The starting design is an antibody Fv modelled against glycerol-3-phosphate cytidylyltransferase. All structures shown are computed, and every gain, loss or lack of change in binding is likewise an estimate rather than a measurement.

Target sequence: MKKVITYGTFDLLHKGHVRLLKRAKALGDHLTVCLSSDEFNAEKGKKAYTSYEDRKYILEAIKYVDEVIPETNWDQKIHDVQDRDIDVFVMGDDWKGKFDFLKDYCEVVYLPRTEGISTTKIKEDLGLTDTEDWKA

Starting design: VH: EVQLVESGGGLVQPGGSLRLSCAASGFTYKAYFIHWVRQAPGKGLEWVAVVSSLGDATNYADSVKGRFTISADTSKNTAYLQMNSLRAEDTAVYYCSRGSEERVLNFEYWGQGTLVTVSS VL: DIQMTQSPSSLSASVGDRVTITCRASQDIYNLLAWYQQKPGKAPKLLIYSANKLQSGVPSRFSGSRSGTDFTLTISSLQPEDFATYYCQQLDYSSLRATFGQGTKVEIK

Computed backbone of the complex, before any changes:
């Protein structure tokens, strides 16, 4: 079984996210998505529009996603890759080269983005420039 | 018990070479990074280089790039810093450092340091 | 690359004083900042990691905070064993390159 892992916030899920997940799954047999927790995002100075629980619920409904686990700290990628026997680490190519420190442990792949679609652009199109202005 | 021990320091003339060793013991987790950090007499800390446990990922400070080579030998639990074309400004105590199993990215464990003196 | 500007370079204080040391990063480094204590002739000792998390075995009088690219180490009530030099250190997650601040020497007044 070829195990694939990817990381992200996956906020305001859109076609670009789903396409990335489909292509990541196609690199192996089992896709784990490691999803940034609200606490870890806050520690980093980031705030997702939707909660961790909502983002997980939506991701688990995507047919390409076999497992969702939380990302809670900076050290976790190394532990996940090593302890879960990950064969392929995948990120969007915005990150090209930036996870090459994982090459000891697995294949590192960077996939191209879907043009014209991003969470940032969606927020801009809706007039949402700061997640603090959004109330659930 | 967890321990890092540096060795290989000494007196060398400008343009010379030295190889430093960082021997690790008491660690059980396979995935780690070894960093070299130096401190010139009376000065602050300067990061020098990093290597991953199997040696596939490395990086260097700009001040040493092209002159120093970091490597790892997992069979001996040892990292090396090969220092070529040494200059007076490379004179420092050289420390190696690494993280714990839980906090692999931290500089939690440090060796005692080994002195490198570059002088005519 | 990333510069860390640490201030002050030295300070004098008395036992019991509240001491504050500041580091500013030249760009966003998230919370990937650590604080170290170093006494003469010794290797550095990790105090704070991830900007505000206390390393095991470090007294609770030490704390860290972050506001954007400004980071602060606070010693709430200085003790005799706290006279030392303190360094901040950032980690560039993408490359695992690191940078230390210039250091702050804390001396007895």

Heavy-chain residues carry the prefix H:, light-chain residues L:, and target residues no prefix. Numbering is sequential along each chain and follows no antibody scheme.

The Fv sits on a largely helical surface. CDR-H1 reaches I78, H79, Q82, D83, F101 and Y105, CDR-H2 gathers around D104, and CDR-H3 makes backbone hydrogen bonds to D75 and H79. The light chain surrounds the loop residue W74 and extends to E43 and K44. Each trial mutates the parent, meaning the best design so far, and is compared with it.

## Trial 1: H:S53A and H:A57Y

What happens when CDR-H2 gives up a hydroxyl through H:S53A and gains a ring through H:A57Y?

Prediction: The variant is a better predicted binder. H:A53 keeps the backbone hydrogen bond to D104 but loses the serine's side-chain bonds to D104 and Y105. H:Y57 lies against both D100 and F101, where alanine reached only F101. Elsewhere, L:N31 stops packing against E43. The tyrosine's broader surface may outweigh these losses, though the two mutations cannot be judged separately. Both carry forward.

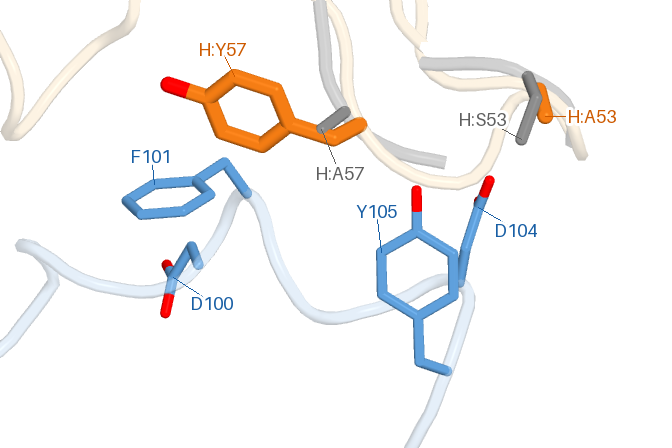
H:S53A and H:A57Y near D100, F101, D104 and Y105, with old side chains in gray, new ones in orange and target residues in blue. In every panel, a dashed line is a polar contact in that particular model; only those that persist from model to model count as bonds in the text.

## Trial 2: H:L54K

How does the design respond to H:L54K, also in CDR-H2?

Prediction: Predicted affinity increases. Leucine rested against D104 and bonded to it through its own backbone. Lysine keeps both contacts and adds a hydrogen bond to the backbone of D104. A positive side chain plausibly suits this acidic spot better than a hydrophobic one, although no salt bridge appears. H:K54 joins the parent.

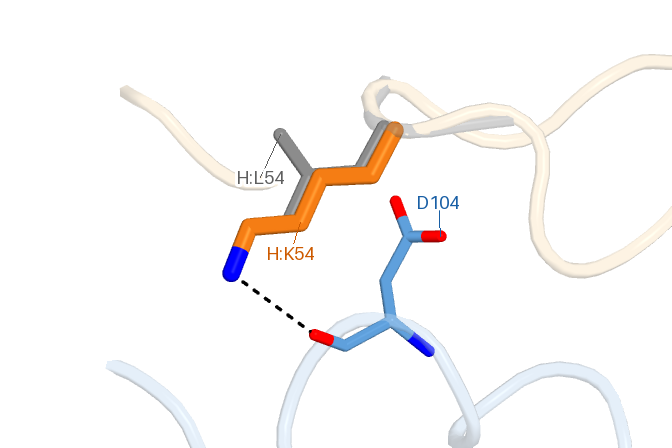
H:L54K beside D104.

## Trial 3: H:V104Y

What follows from placing a larger side chain in CDR-H3 with H:V104Y?

Prediction: Predicted binding is reduced. Tyrosine retains the valine's backbone bond to D75 and its packing against I78 and H79, and adds contact with D75 and hydrogen bonds to the backbone of K77 and I78. CDR-H1 changes too: H:Y32 gains contacts with I78, Q82 and Y105, while H:Y29 loses its packing against H79 and Q82 and its bond to D83. The bulky ring may disturb the neighbouring loop's fit, costing more than the new contacts return. The parent keeps valine.

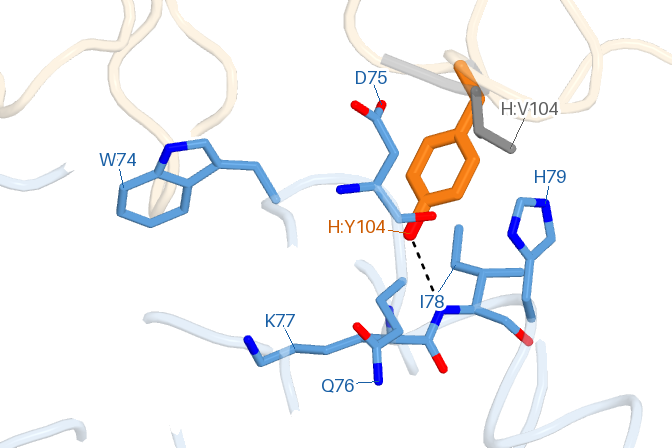
H:V104Y with the target stretch from W74 to H79.

## Trial 4: L:Y30F

What is the effect of removing a CDR-L1 hydroxyl with L:Y30F?

Prediction: Predicted binding is essentially unchanged. Phenylalanine lies against K44 and W74 as tyrosine did, and also touches K46. The hydroxyl made no hydrogen bond to the target, so the ring probably supplies what matters here. The parent stays as it is.

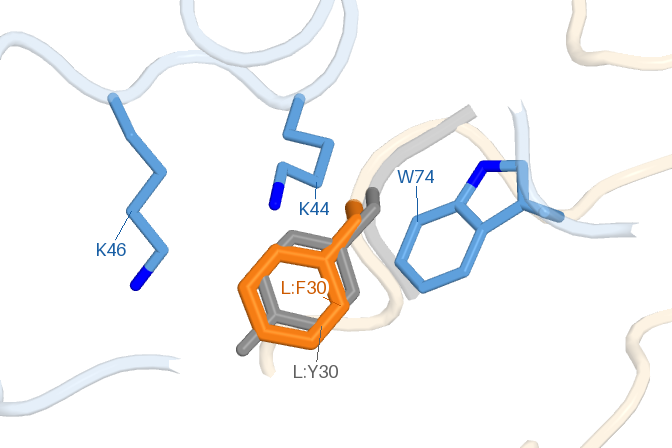
L:Y30F near K44, K46 and W74.

## Trial 5: H:Y29F and H:R103H

How does H:Y29F in CDR-H1 fare together with H:R103H in CDR-H3?

Prediction: The pair gives a far poorer predicted binder. In the parent, H:Y29 packs against H79, Q82 and D83 and hydrogen-bonds to D83, while H:R103 forms a salt bridge with D75. The variant cannot be placed reliably on the target, so its contacts are unknown. Phenylalanine lacks the hydroxyl, and histidine is shorter than arginine and mostly uncharged, so either mutation could remove a polar anchor. Neither is kept.

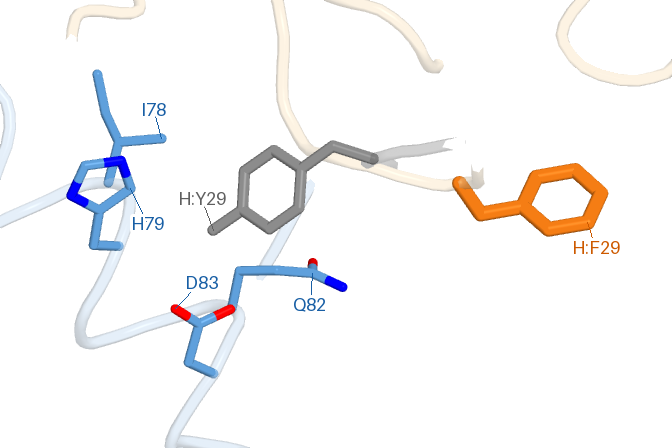
H:Y29F overlaid on the parent's pose, near I78, H79, Q82 and D83.

## Trial 6: L:L32E and L:L96Q

What if two light-chain leucines become polar, through L:L32E in CDR-L1 and L:L96Q in CDR-L3?

Prediction: Predicted affinity decreases sharply. L:E32 still meets W74 and L:Q96 still meets F101, though L:Y93 loses its hydrogen bond to K77. Covering aromatic surfaces with a charge and an amide probably strips water from those groups without supplying new partners. The share due to each mutation is unknown, and both leucines remain.

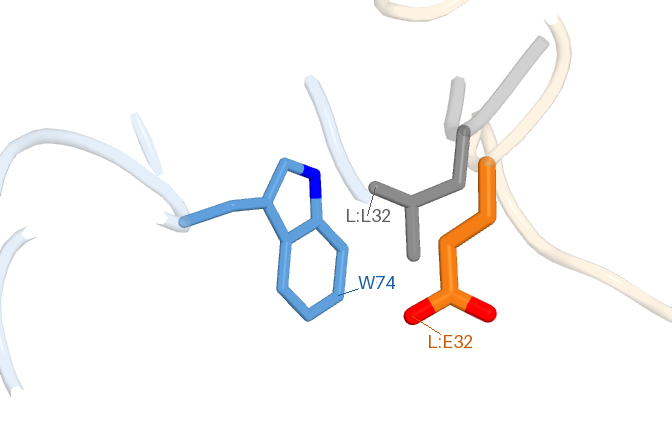
L:L32E beside W74.

## Trial 7: H:F33L and H:V104P

What comes of combining H:F33L in CDR-H1 with H:V104P in CDR-H3?

Prediction: Predicted binding is greatly reduced. H:F33 lay against I78 and F101, whereas leucine makes no lasting contact with the target. H:P104 touches D75 and I78 but loses H79 and the backbone bond to D75, consistent with proline having no amide hydrogen to donate. Other contacts shift, including a new backbone bond from H:E102 to H79 and a lost bond between L:N31 and E43. The missing ring and the altered backbone could each contribute. Both mutations are dropped.

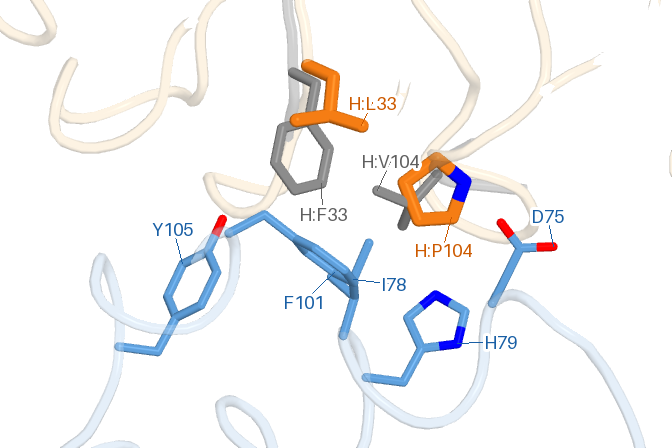
H:F33L and H:V104P near D75, I78, H79, F101 and Y105.

## Trial 8: L:L32F and L:Y93R

How do L:L32F in CDR-L1 and L:Y93R in CDR-L3 affect the design?

Prediction: This is a poorer predicted binder. Phenylalanine contacts W74 as leucine did. L:Y93 spanned W74 and F101 and hydrogen-bonded to K77 and the backbone of W74, but arginine retains only the packing against W74. Losing that bridge is a plausible cause, although an effect of L:F32 cannot be excluded. The parent is retained.

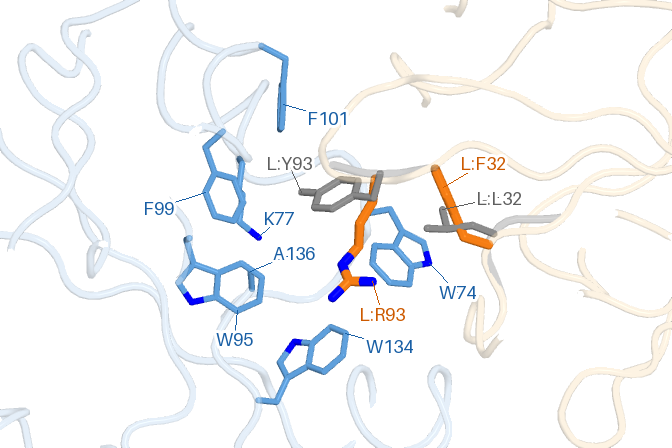
L:L32F and L:Y93R with nearby target residues including W74, K77, F99 and F101.

## Trial 9: H:R103Y

What does H:R103Y do on its own in CDR-H3?

Prediction: Predicted affinity decreases steeply. Tyrosine rests against D75 but cannot replace the arginine's salt bridge. Contacts also disappear between H:D56 and K103, between H:V104 and H79, and between L:K53 and E43. This single mutation suggests that the charge pair with D75 helps seat the wider interface. Arginine stays.

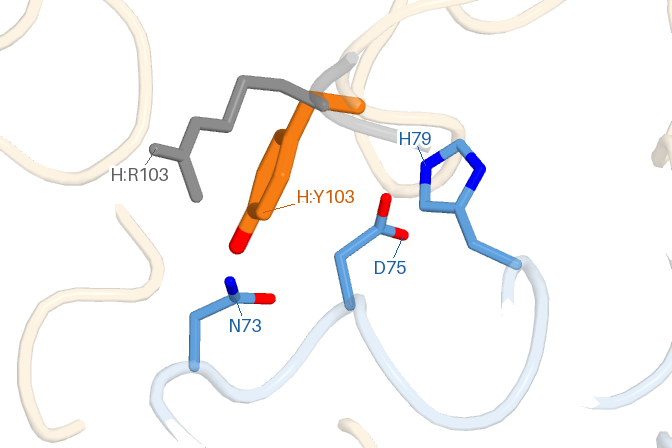
H:R103Y near N73, D75 and H79.

## Trial 10: H:R103S and L:L32V

What results from two smaller side chains, H:R103S and L:L32V?

Prediction: The variant is a much poorer predicted binder. Serine hydrogen-bonds to D75 in place of the salt bridge, and valine still touches W74. Packing is lost between H:Y29 and D83, H:F33 and I78, and H:D56 and D104. As with histidine and tyrosine at H:103, the result fits a need for positive charge, though L:V32 may add to the loss. Neither mutation carries forward.

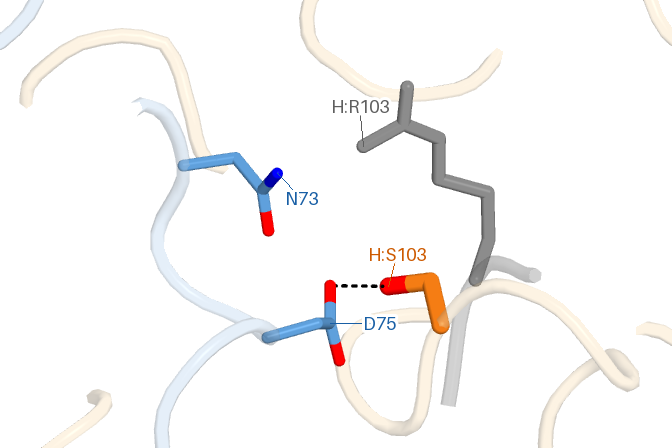
H:R103S near N73 and D75.

## Trial 11: H:F33Y and H:D56K

What happens when H:F33Y adds a hydroxyl in CDR-H1 and H:D56K reverses a charge in CDR-H2?

Prediction: Predicted binding is improved. H:Y33 keeps the packing against I78 and F101, extends it to Y105, and hydrogen-bonds to Y105 and the backbone of F101. H:K56 preserves the aspartate's contacts with K103 and D104 without placing a negative charge next to D104. Meanwhile, H:K54 loses its added bond to the D104 backbone and H:L105 stops packing against D75. New hydrogen bonds and relief of repulsion could both explain the gain. The two mutations enter the parent together.

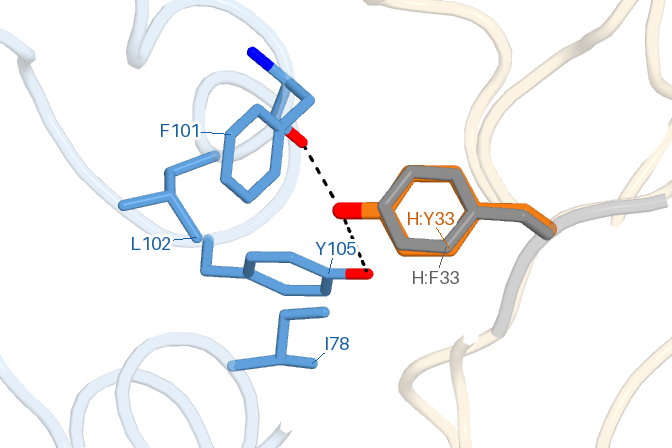
H:F33Y near I78, F101, L102 and Y105.

## Trial 12: H:Y33I and L:L96I

How does isoleucine fare in CDR-H1 and CDR-L3, through H:Y33I and L:L96I?

Prediction: There is a large decrease in predicted affinity. H:I33 only grazes I78, giving up the tyrosine's packing and hydrogen bonds with F101 and Y105. L:I96 meets F101 much as leucine did. The contacts point toward H:33, where isoleucine seems too short, but the pairing leaves this unproven. The parent keeps both its residues.

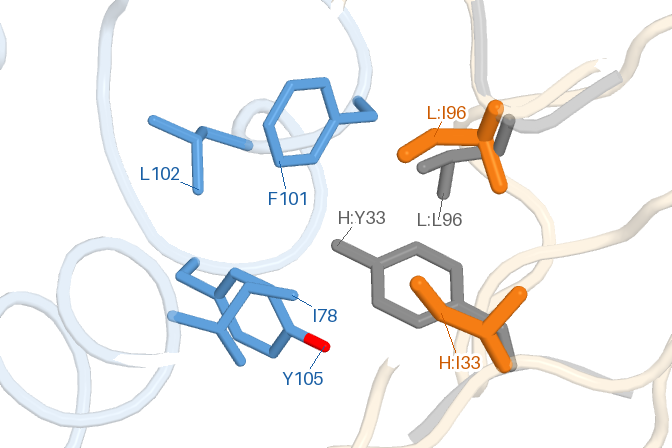
H:Y33I and L:L96I near I78, F101, L102 and Y105.

## Trial 13: H:Y33L and L:N31S

What is the result of H:Y33L in CDR-H1 alongside L:N31S in CDR-L1?

Prediction: Predicted binding is reduced. Leucine again finds no stable contact from H:33, and H:L105 trades its packing against I78 for packing against D75. L:S31 maintains the asparagine's hydrogen bonds to E43 and W74 and also rests against E43. The missing aromatic ring therefore looks the likelier cause. Both mutations are set aside.

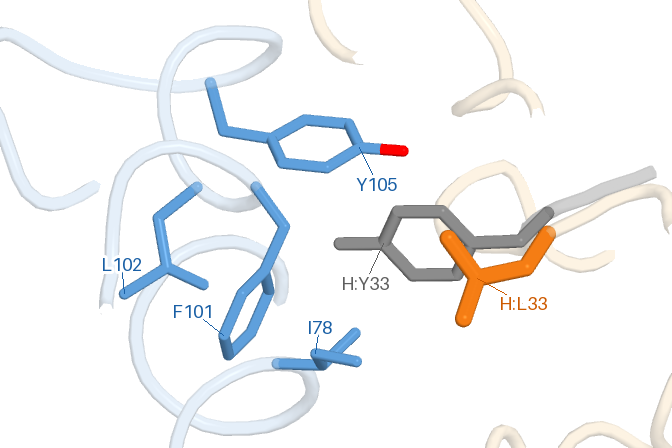
H:Y33L near I78, F101, L102 and Y105.

## Trial 14: L:Y93M and L:L96Y

What if the tyrosine in CDR-L3 changes position, through L:Y93M and L:L96Y?

Prediction: The result is a poorer predicted binder. Methionine touches W74 but loses the bond to its backbone and the contact with F101. L:Y96 reaches I78 as well as F101, while H:Y33 loses its bond to Y105 and H:V104 its contact with H79. The new ring may crowd the heavy chain, or may simply fail to make up for L:Y93. Neither mutation is kept.

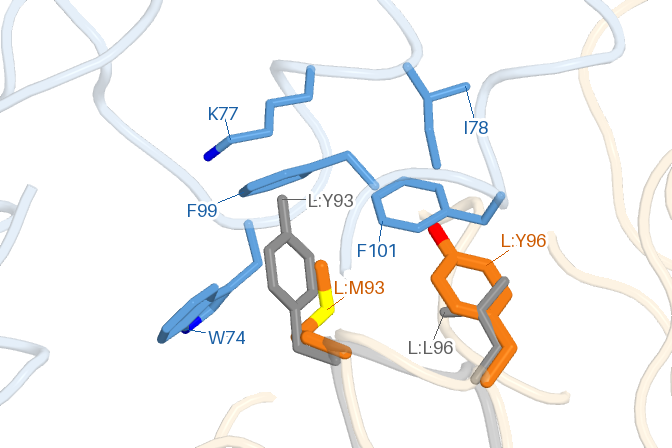
L:Y93M and L:L96Y near W74, K77, I78, F99 and F101.

## The final design

The best design overall comes from trial 11 and carries H:F33Y, H:S53A, H:L54K, H:D56K and H:A57Y. It is a far better predicted binder than the starting design, and its interface is modelled with confidence.

Final design: VH: EVQLVESGGGLVQPGGSLRLSCAASGFTYKAYYIHWVRQAPGKGLEWVAVVSAKGKYTNYADSVKGRFTISADTSKNTAYLQMNSLRAEDTAVYYCSRGSEERVLNFEYWGQGTLVTVSS VL: DIQMTQSPSSLSASVGDRVTITCRASQDIYNLLAWYQQKPGKAPKLLIYSANKLQSGVPSRFSGSRSGTDFTLTISSLQPEDFATYYCQQLDYSSLRATFGQGTKVEIK

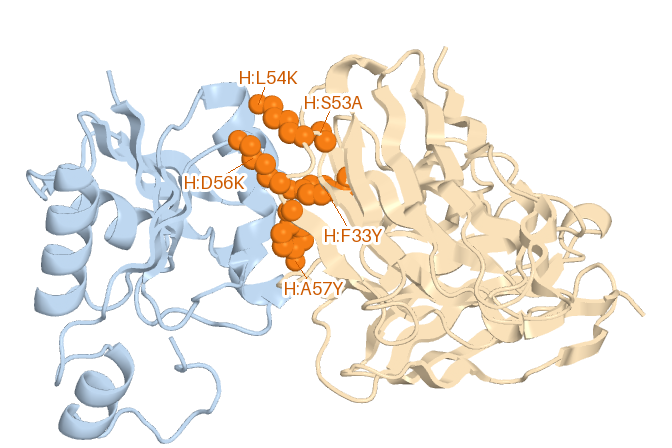
The whole final complex, with the target in pale blue, the binder in pale orange and side chains that differ from the start as orange spheres.

## What this target wants

Around I78, F101 and Y105, the predictions favor aromatic side chains: tyrosine at H:33 for packing and hydrogen bonds, tyrosine at H:57 against D100 and F101, and tyrosine at L:93 linking F101 to W74. They also favor keeping the leucines at L:32 and L:96 against W74 and F101, and H:Y29 bonded to D83. All of these preferences rest on paired mutations, so individual contributions are uncertain. At L:30, tyrosine and phenylalanine serve about equally.

Near the acidic residues, the predictions favor positive charge. Single mutations support lysine at H:54 beside D104 and arginine at H:103, although the arginine's salt bridge to D75, seen in an earlier parent, does not appear among the final model's contacts. Lysine at H:56 fits the same pattern. At H:104, they favor compact valine, with its backbone bonded to D75.

The predictions argue against aliphatic residues at H:33, uncharged replacements at H:103, tyrosine or proline at H:104, loss of the ring at L:93, and turning both L:32 and L:96 polar.